# Editing a minibinder against a GNAT-family N-acyltransferase

The target is a predicted N-acyltransferase of the GNAT family from Sharpea.

Target sequence: MIKEIEYNQEVHDLVLEVFEACIAKDYSMAGQAYFKTVLEEYDYLNSHHVFYGLFEKDKLVGVIGYQDDVITFFYVRKDFQKKGYGRQLIAYVLKKMKGEYVYVDASPYALAIYEHLGFKKMEEMKTVDGIKTISMVYGGER

Starting binder sequence: MEEEERVYRRWRYRRLLREVERAFLGLLGFFRDANPESDSEAARADLHEAYREIMEAVERYYEEQQ

This is the structural model for those sequences.
């Protein structure tokens, strides 16, 4: 079940767990430190982003977040990956998000799932300040 | 071609907004680390509100030029 949630300790712990297991290798030590400081700003995150959680039997297994027309958070617990939950989360918020186009700065970890869903690269993969991402866009049909 | 220009312009705008956000959050972290005893919840709330108001004005300005 997918429902709107607040960014709280449970969400924080999930994001950090997935980041450490799947994403951190594409970040420098400074980039990781910065990202972790951002994760501590609960009030900022809740006031600027909309979050949805995917639950399986009351267990939070995935989180997605967006701000305006940008997907800003996308994390699925490692042992629940490759079961279609990531696709469900992205498809869900694509129906909620306004605007003709939806943007994301995708980590290499998530690139394939965005491409499968019809996102297109706007540029080649870049490393900026030790953070590796690819800007992508989804258009037209929501 | 006009659609690609609109998409590129929106993307570049969002990238600039992200840079401003990073700087703002960096300043909040700096103040917290530099003087923890002076860090007040009310003052931080005031800063967040001011930031939100500024960014809303920026978005309105952008939309008026579209």
């Amino acid at each position: 079940m997918i429902k709107e949630i607040e960014y709280n300790q449970e969400v924080h712990d999930l994001v950090l767990e997935v980041f450490e297991a799947c994403i951190a290798k594409d970040y420098s030590m400074a980039g990781q430190a910065y990202f972790k400081t951002v994760l501590e700003e609960y009030d900022y995150l809740n006031s600027h982003h909309v979050f949805y959680g995917l639950f399986e039997k009351d267990k939070l297994v995935g989180v997605i977040g967006y701000q305006d027309d940008v997907i800003t958070f996308f994390y699925v617990r490692k042992d629940f990956q490759k079961k279609g939950y990531g696709r469900q989360l992205i498809a869900y918020v694509l129906k909620k998000m306004k605007g003709e186009y939806v943007y994301v700065d995708a980590s290499p970890y998530a690139l394939a799932i965005y491409e499968h869903l019809g996102f297109k690269k706007m540029e080649e993969m870049k490393t900026v300040d030790g953070i590796k991402t690819i800007s992508m866009v989804y258009g037209g049909e929501r | 071609m006009e659609e690609e220009e609109r998409v590129y312009r929106r993307w570049r705008y969002r990238r600039l907004l992200r840079e401003v956000e990073r700087a703002f959050l960096g300043l909040l972290g700096f103040f917290r680390d530099a003087n923890p005893e002076s860090d007040s919840e009310a003052a931080r709330a005031d800063l967040h509100e001011a930031y939100r108001e500024i960014m809303e004005a920026v978005e309105r300005y952008y939309e008026e030029q579209q």

All structures and binding effects described here come from computation rather than measurement.

## Step 1: R14→H/L25→E/L28→M

Predicted affinity decreases with R14→H/L25→E/L28→M, all in the binder's first helix. In the parent sequence, the best design so far, R14 forms salt bridges with target D68 and D69, L25 rests against target V38 and Y44, and L28 grazes target E41. The variant cannot be placed reliably, so its contacts are unknown. A charge at position 25 may suit that nonpolar patch poorly, but the edits cannot be separated. The starting design remains the parent.

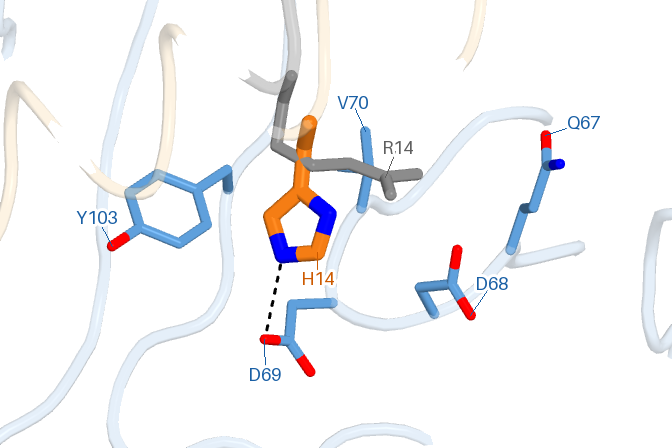
Binder edit R14→H, with the old side chain in gray, the new one in orange, and target residues including D68, D69 and V70 in blue. Dashes in these pictures mark polar contacts in a single prediction; the text counts only contacts that most of the models share.

## Step 2: R18→K/E21→D/L25→N

The R18→K/E21→D/L25→N variant is predicted to bind worse and is set aside. Along the parent's first helix, R18 brushes target T72, E21 hydrogen-bonds to target Y44, and L25 covers target V38 and Y44. No dependable arrangement emerges for the variant. Aspartate has less reach than glutamate and asparagine is more polar than leucine, so either could disturb the fit around Y44.

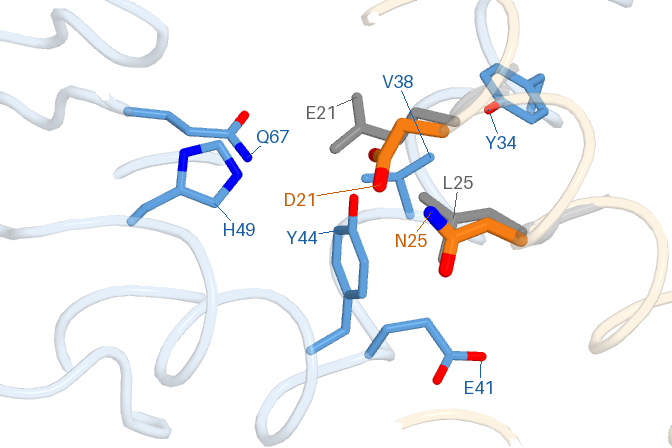
L25→N and E21→D, overlaid on the parent's pose, near target V38, Y44 and H49.

## Step 3: W11→E/E21→L

With W11→E/E21→L, the modelled interface deteriorates. Binder W11, in the first helix, spreads its ring across target Y103, M122, E123 and S135 and hydrogen-bonds to S135. Glutamate would put a negative charge beside E123, while leucine at 21 cannot keep the hydrogen bond to target Y44. Both explanations are inferences, since the variant's placement is uncertain. Neither edit is kept.

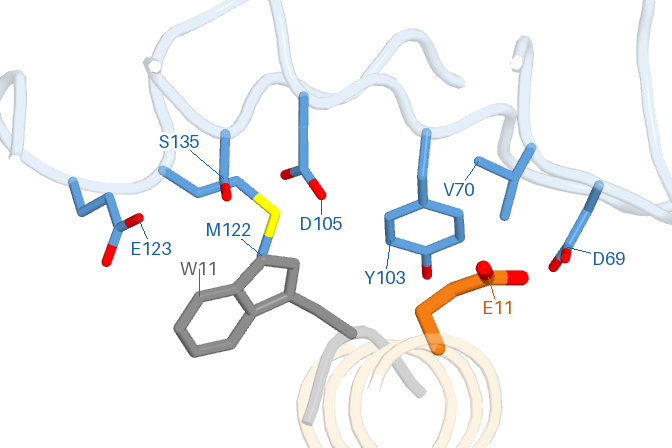
W11→E, superimposed on the parent's pose, among target Y103, M122, E123 and S135.

## Step 4: R15→L

Predicted binding is essentially unchanged by R15→L. This first-helix arginine makes a salt bridge with target E123 and a hydrogen bond to target S135, which a leucine side chain cannot do. Those contacts may therefore contribute little overall, although the leucine's own contacts are unresolved. The parent sequence keeps R15.

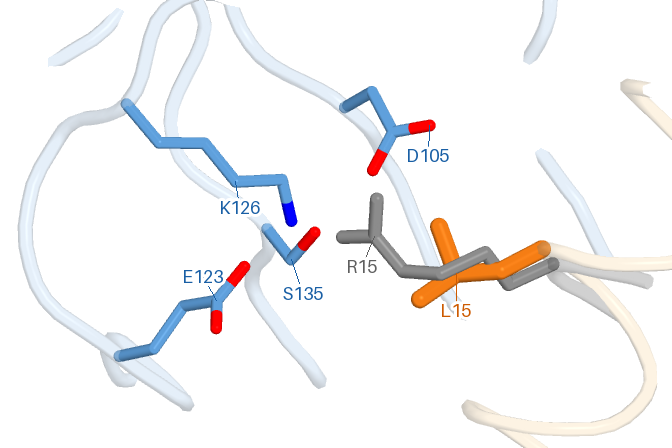
R15→L beside target D105, E123, K126 and S135.

## Step 5: R10→E/L25→F

The pair R10→E/L25→F is computed to be unfavorable and is dropped. In the first helix, R10 pairs with target D69 and leans on target Y103, so reversing its charge probably turns attraction into repulsion. Phenylalanine keeps position 25 hydrophobic but may crowd target V38 and Y44. The model of the variant complex is too uncertain to confirm either idea.

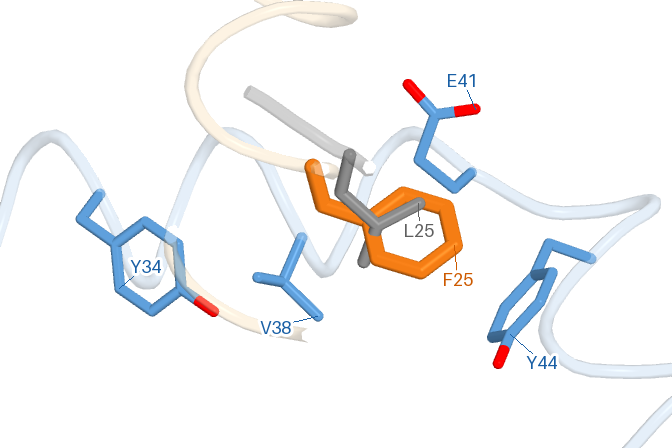
L25→F with target Y34, V38, E41 and Y44.

## Step 6: Y51→L

Y51→L reduces predicted binding, so the tyrosine stays. Binder Y51 reaches from the second helix to lie against target Y44. Where leucine would sit is unclear, but this single edit suggests that a smaller aliphatic side chain is a poor substitute for the tyrosine ring.

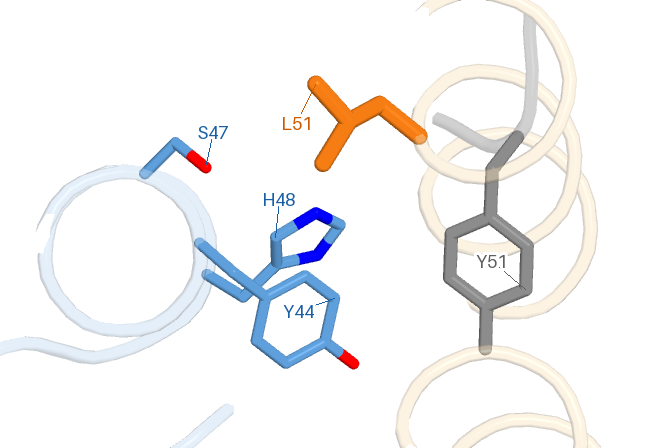
Y51→L, laid over the parent's pose, near target Y44, S47 and H48.

## Step 7: R22→P/Y51→I

After R22→P/Y51→I, predicted affinity decreases. In the parent sequence, R22 contacts target Y34 and Y51 contacts target Y44, whereas the variant has no well-defined binding mode. Proline lacks a backbone NH and may distort the first helix, and isoleucine removes the same ring that was lost in step 6. Both edits are discarded.

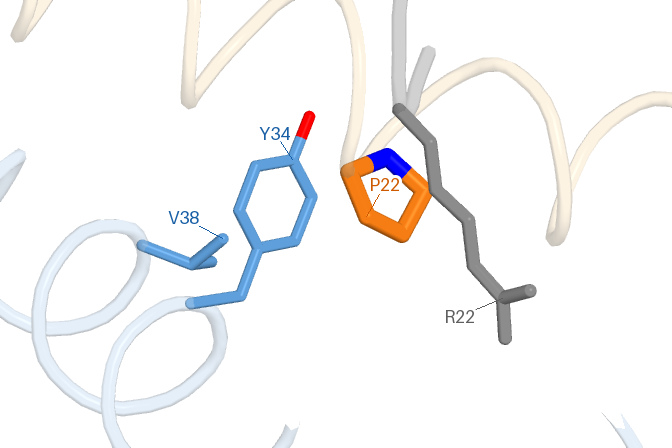
R22→P next to target Y34 and V38.

## Step 8: R14→N

With R14→N, predicted affinity increases greatly. The arginine lies against target D68 and V70 and forms salt bridges with D68 and D69. Asparagine gives up the bridges, keeps the V70 contact and hydrogen-bonds to D69. One helical turn along, binder R18 gains a hydrogen bond to target Q67.

A compact, neutral amide may fit here more easily than a long, flexible cation, whose salt bridges must repay the cost of shedding water and holding still. This variant becomes the parent sequence.

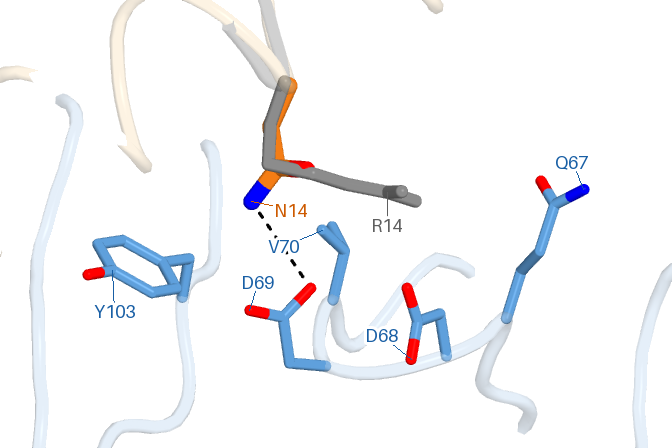
R14→N among target Q67, D68, D69 and V70.

## Step 9: Y8→W/R15→Q

The modelled interface improves with Y8→W/R15→Q. Early in the first helix, Y8 only skims target M122, whereas the larger tryptophan settles against it. In the current parent, R15 has a salt bridge to target D105 and a hydrogen bond to target S135; glutamine replaces these with a hydrogen bond to D105. Better burial of the methionine is a plausible cause, though neither edit is tested alone. Both are carried forward.

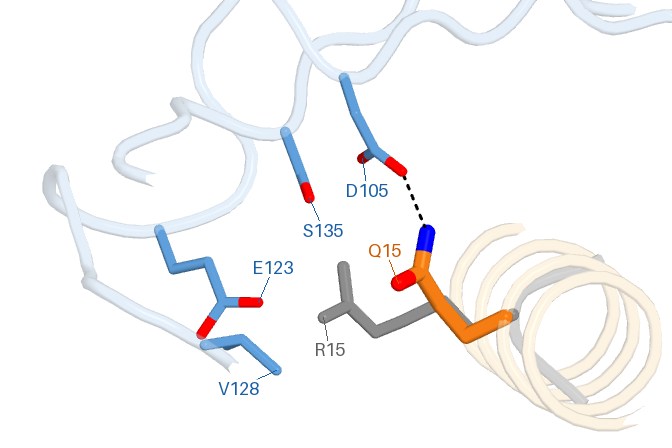
R15→Q near target D105, E123 and S135.

## Step 10: E2→T/W11→H/E37→S

The E2→T/W11→H/E37→S variant is predicted to bind better. Binder positions 2 and 37 lie in loops and make no lasting target contact before or after. Histidine at 11 keeps a ring against target Y103 and M122, and hydrogen-bonds to target E123 in place of S135.

Elsewhere, binder L25 and L28 gain contact with target E41, and binder H48 gains a hydrogen bond to target H48, while binder Q15 loses its bond to target D105. The smaller ring may let the helices settle differently, but the loop edits also remove negative charge from a binder facing an acidic site. All three enter the parent sequence.

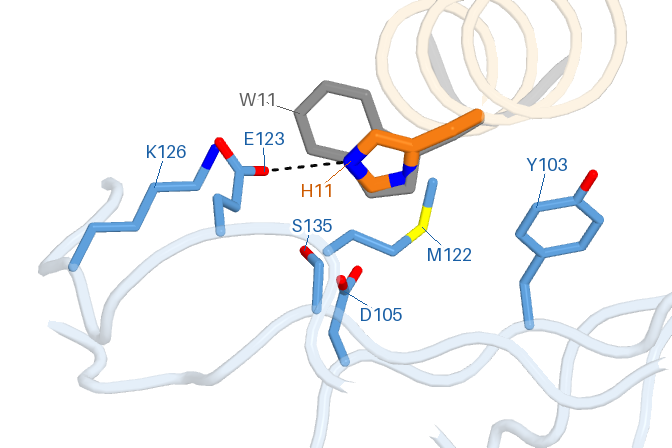
W11→H with target Y103, M122, E123 and S135.

## Step 11: R10→A

R10→A is computed to be unfavorable and is not kept. Alanine still touches target Y103 but loses the salt bridge to target D69. Its neighbors on the binder suffer too: V7 loses a backbone hydrogen bond with Y103, H11 leaves that ring, and N14 no longer bonds to D69. The arginine appears to hold this stretch of helix in position.

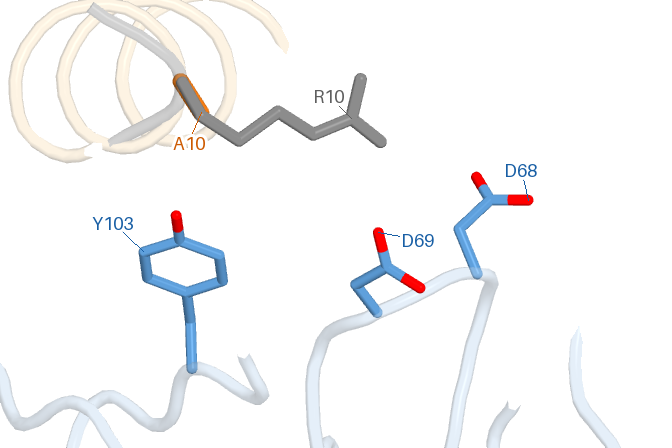
R10→A beside target D68, D69 and Y103.

## Step 12: R22→G/L28→I/R52→H

Predicted binding is reduced by R22→G/L28→I/R52→H. In the current parent, R22 lies along target Y34 and forms a salt bridge with target D129; glycine retains only a faint touch on Y34 and may also loosen the helix. Isoleucine at 28 preserves contact with target E41, while position 52, in the second helix, loses a marginal contact with target S47.

The second helix also loses the salt bridge from R44 to target E41 and the hydrogen bonds from binder H48 and Y51 to target H48 and Y44. Glycine is the likeliest cause, though it is not isolated. The parent sequence stands.

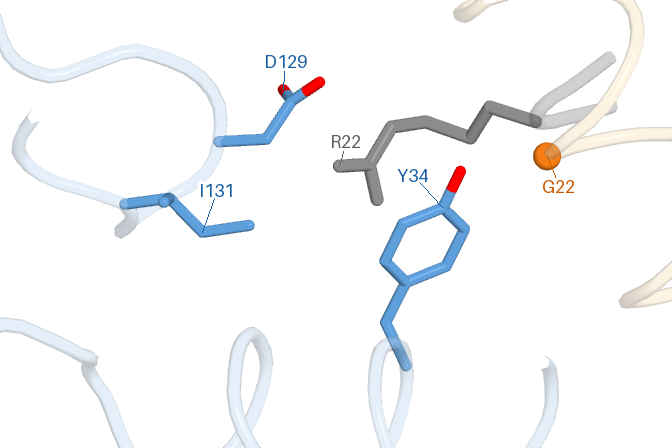
R22→G near target Y34, D129 and I131.

## Step 13: R10→I/E21→D/L28→V

R10→I/E21→D/L28→V brings a large decrease in predicted affinity and is rejected. Isoleucine stays against target Y103 but cannot pair with target D69. Aspartate keeps the hydrogen bond to target Y44 without glutamate's packing, and valine scarcely reaches target E41. Binder N14, H48 and Y51 also lose their hydrogen bonds to the target. Shortening several side chains at once may loosen both ends of the interface.

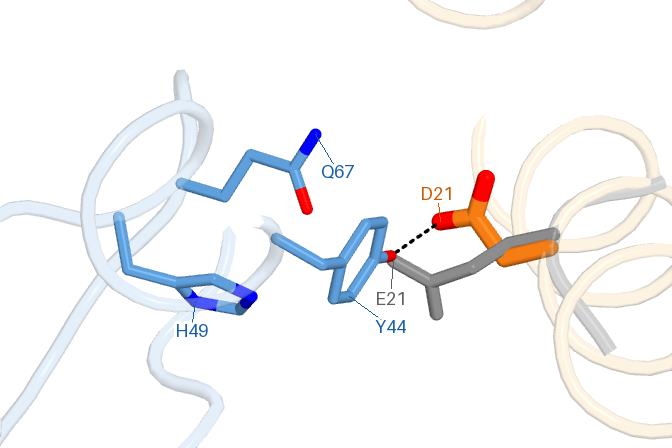
E21→D with target Y44, H49 and Q67.

## Step 14: R18→L/E21→A/Y51→L

The modelled interface deteriorates sharply with R18→L/E21→A/Y51→L. In the parent sequence, R18 only brushes target V70 and T72, but E21 and Y51 each press against target Y44 and hydrogen-bond to it, and Y51 also meets target H48. The variant cannot be positioned with confidence. Alanine and leucine side chains cannot make those bonds, so losing the hold on Y44 from both helices is a reasonable explanation. None of the edits is retained.

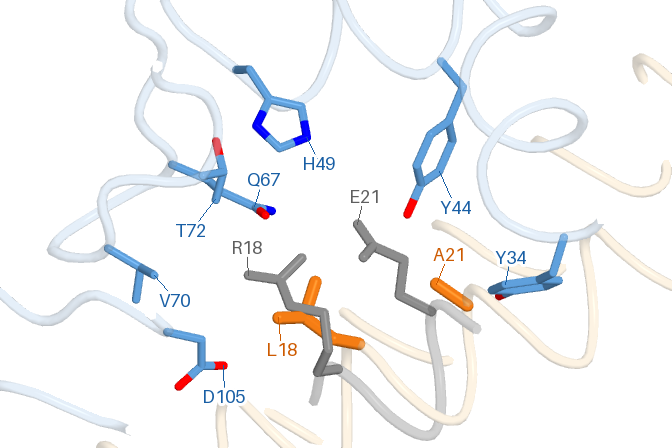
E21→A and R18→L near target Y44, Q67, V70 and T72.

## Step 15: R10→S

With R10→S, the design is predicted to bind worse, and arginine stays. Serine maintains contact with target Y103 but gives up the salt bridge to target D69. Binder N14 loses its bond to D69, and binder H11 and L25 lose their packing with target Y103 and E41, respectively. Taken with step 11, this suggests that position 10 needs reach and positive charge, which a small polar group cannot supply.

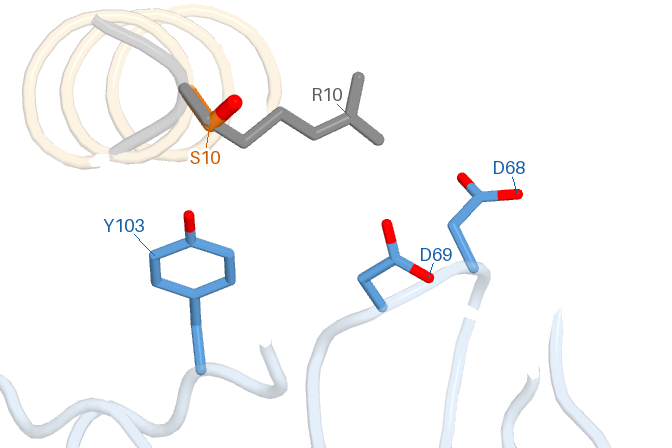
R10→S alongside target D68, D69 and Y103.

## Step 16: V7→G

V7→G is computed to be strongly unfavorable. This first-helix valine nestles against target Y101 and Y103 and makes a backbone hydrogen bond with Y103. The glycine variant yields no trustworthy bound structure. Removing the side chain probably uncovers the aromatic rings, and glycine's flexibility may destabilize the helix as well. The parent sequence keeps V7.

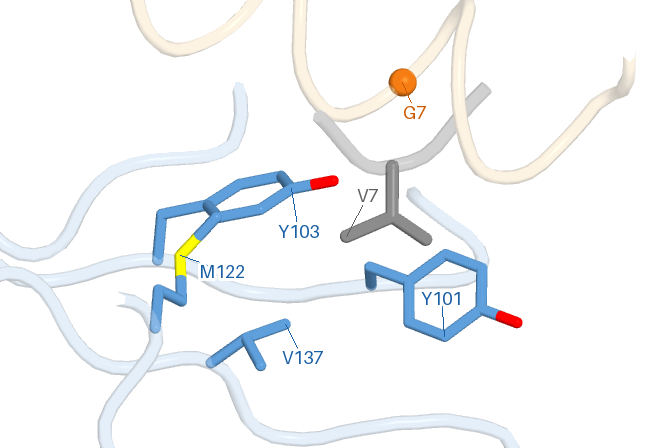
V7→G among target Y101, Y103, M122 and V137.

## Step 17: N14→R/R18→Q

Predicted affinity decreases with N14→R/R18→Q. The restored arginine touches target V70 but loses asparagine's hydrogen bond to target D69 without recovering its original salt bridges. Glutamine at 18 gains a hydrogen bond to target D105, yet target Y103 loses both the backbone bond with binder V7 and the contact with binder H11. The result agrees with the preference for asparagine in step 8, although Q18 may contribute. Neither edit goes forward.

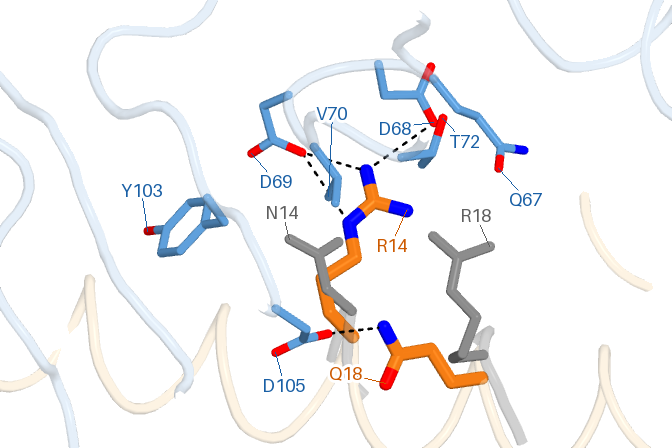
N14→R and R18→Q with target D69, V70, T72 and D105.

## Step 18: N14→K/F24→L

The N14→K/F24→L variant is predicted to bind much worse and is set aside. Lysine keeps the contact with target V70 and makes salt bridges with target D68 and D69. Farther along the first helix, F24 rests on target Y44, whereas leucine finds no stable partner. Binder L28 also parts from target E41, and the hydrogen bond between binder H48 and target H48 disappears. Either edit could be responsible, but added salt bridges evidently do not guarantee better predicted binding.

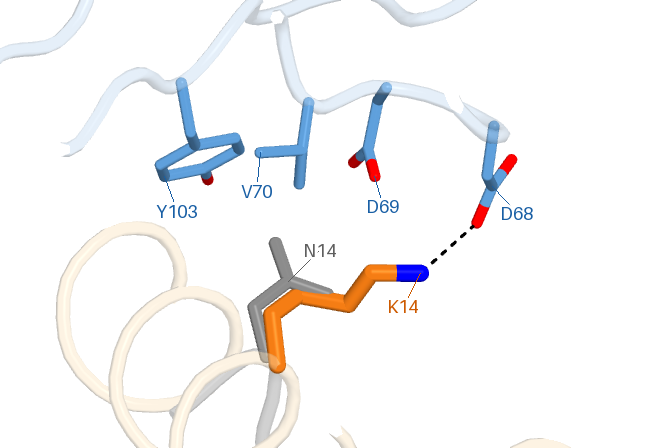
N14→K beside target D68, D69 and V70.

## Step 19: W8→Y/R32→A/Y51→H

W8→Y/R32→A/Y51→H reduces predicted binding. Tyrosine at 8 contacts target M122 and hydrogen-bonds to its backbone, but lacks tryptophan's contact with target E123. Alanine at 32 removes a first-helix salt bridge to target E41. Histidine at 51 stays against target Y44 but loses the hydrogen bond to it and the contact with target H48.

Binder L25 and L28 also slip off target E41, and binder H48 loses its bond to target H48. These combined losses seem to outweigh the new backbone bond, and the parent sequence is unchanged.

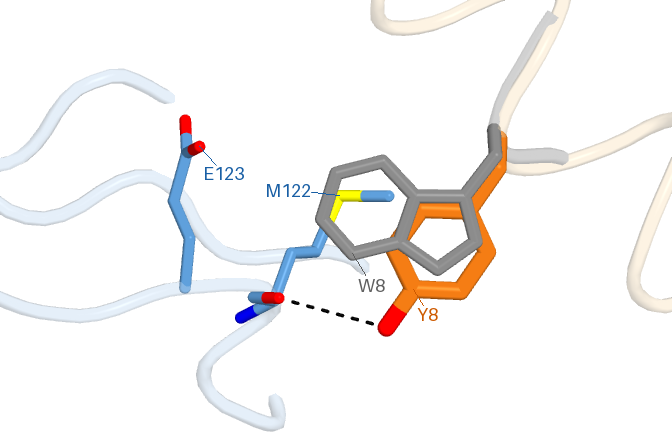
W8→Y next to target M122 and E123.

## The resulting design

The best design overall is the one from step 10. It carries E2→T/Y8→W/W11→H/R14→N/R15→Q/E37→S, has a confidently modelled interface, and is predicted to bind far better than the starting design.

Final binder sequence: MTEEERVWRRHRYNQLLREVERAFLGLLGFFRDANPSSDSEAARADLHEAYREIMEAVERYYEEQQ

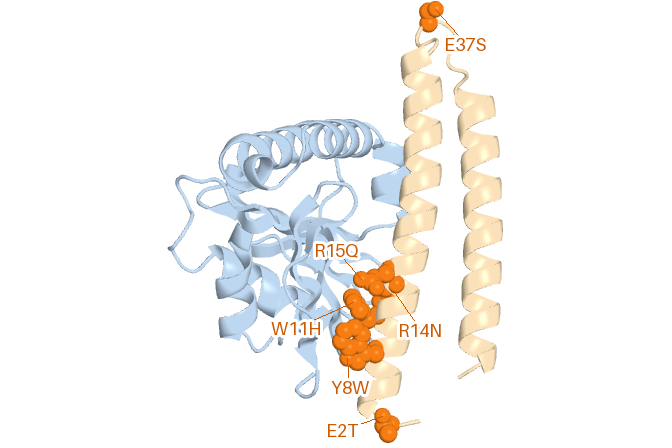
The whole final complex, with the target in pale blue, the binder in pale orange, and side chains that differ from the start as orange spheres.

## What this target wants from a binder

The predictions favor a binder that holds two patches. At the first, binder V7 supplies a hydrophobic side chain against target Y101 and Y103, R10 brings a long cation to target D69, and N14 offers a short, neutral amide to D69 and V70. Single edits support each of these choices. Rings at binder positions 8 and 11 cover target M122, with tryptophan and histidine favored as parts of combined edits. Position 15 appears more tolerant.

The second patch centers on target Y44. Here the predictions favor hydrophobic F24 and L25 on the binder, together with E21 and Y51, which provide both packing and hydrogen bonds. Around them, binder H48 bonds to target H48, binder L28, R32 and R44 engage target E41, and binder R22 meets target Y34 and D129. Only Y51 is tested alone in this patch, so the other assignments are less certain.

The predictions disfavor glycine or proline in the first helix, acidic replacements at positions 10 and 11, polar residues at 25, and smaller side chains around target Y44. Although the site is acidic, positive charge is favored selectively: it helps predicted binding at position 10, seems dispensable at 15, and does less well than asparagine at 14.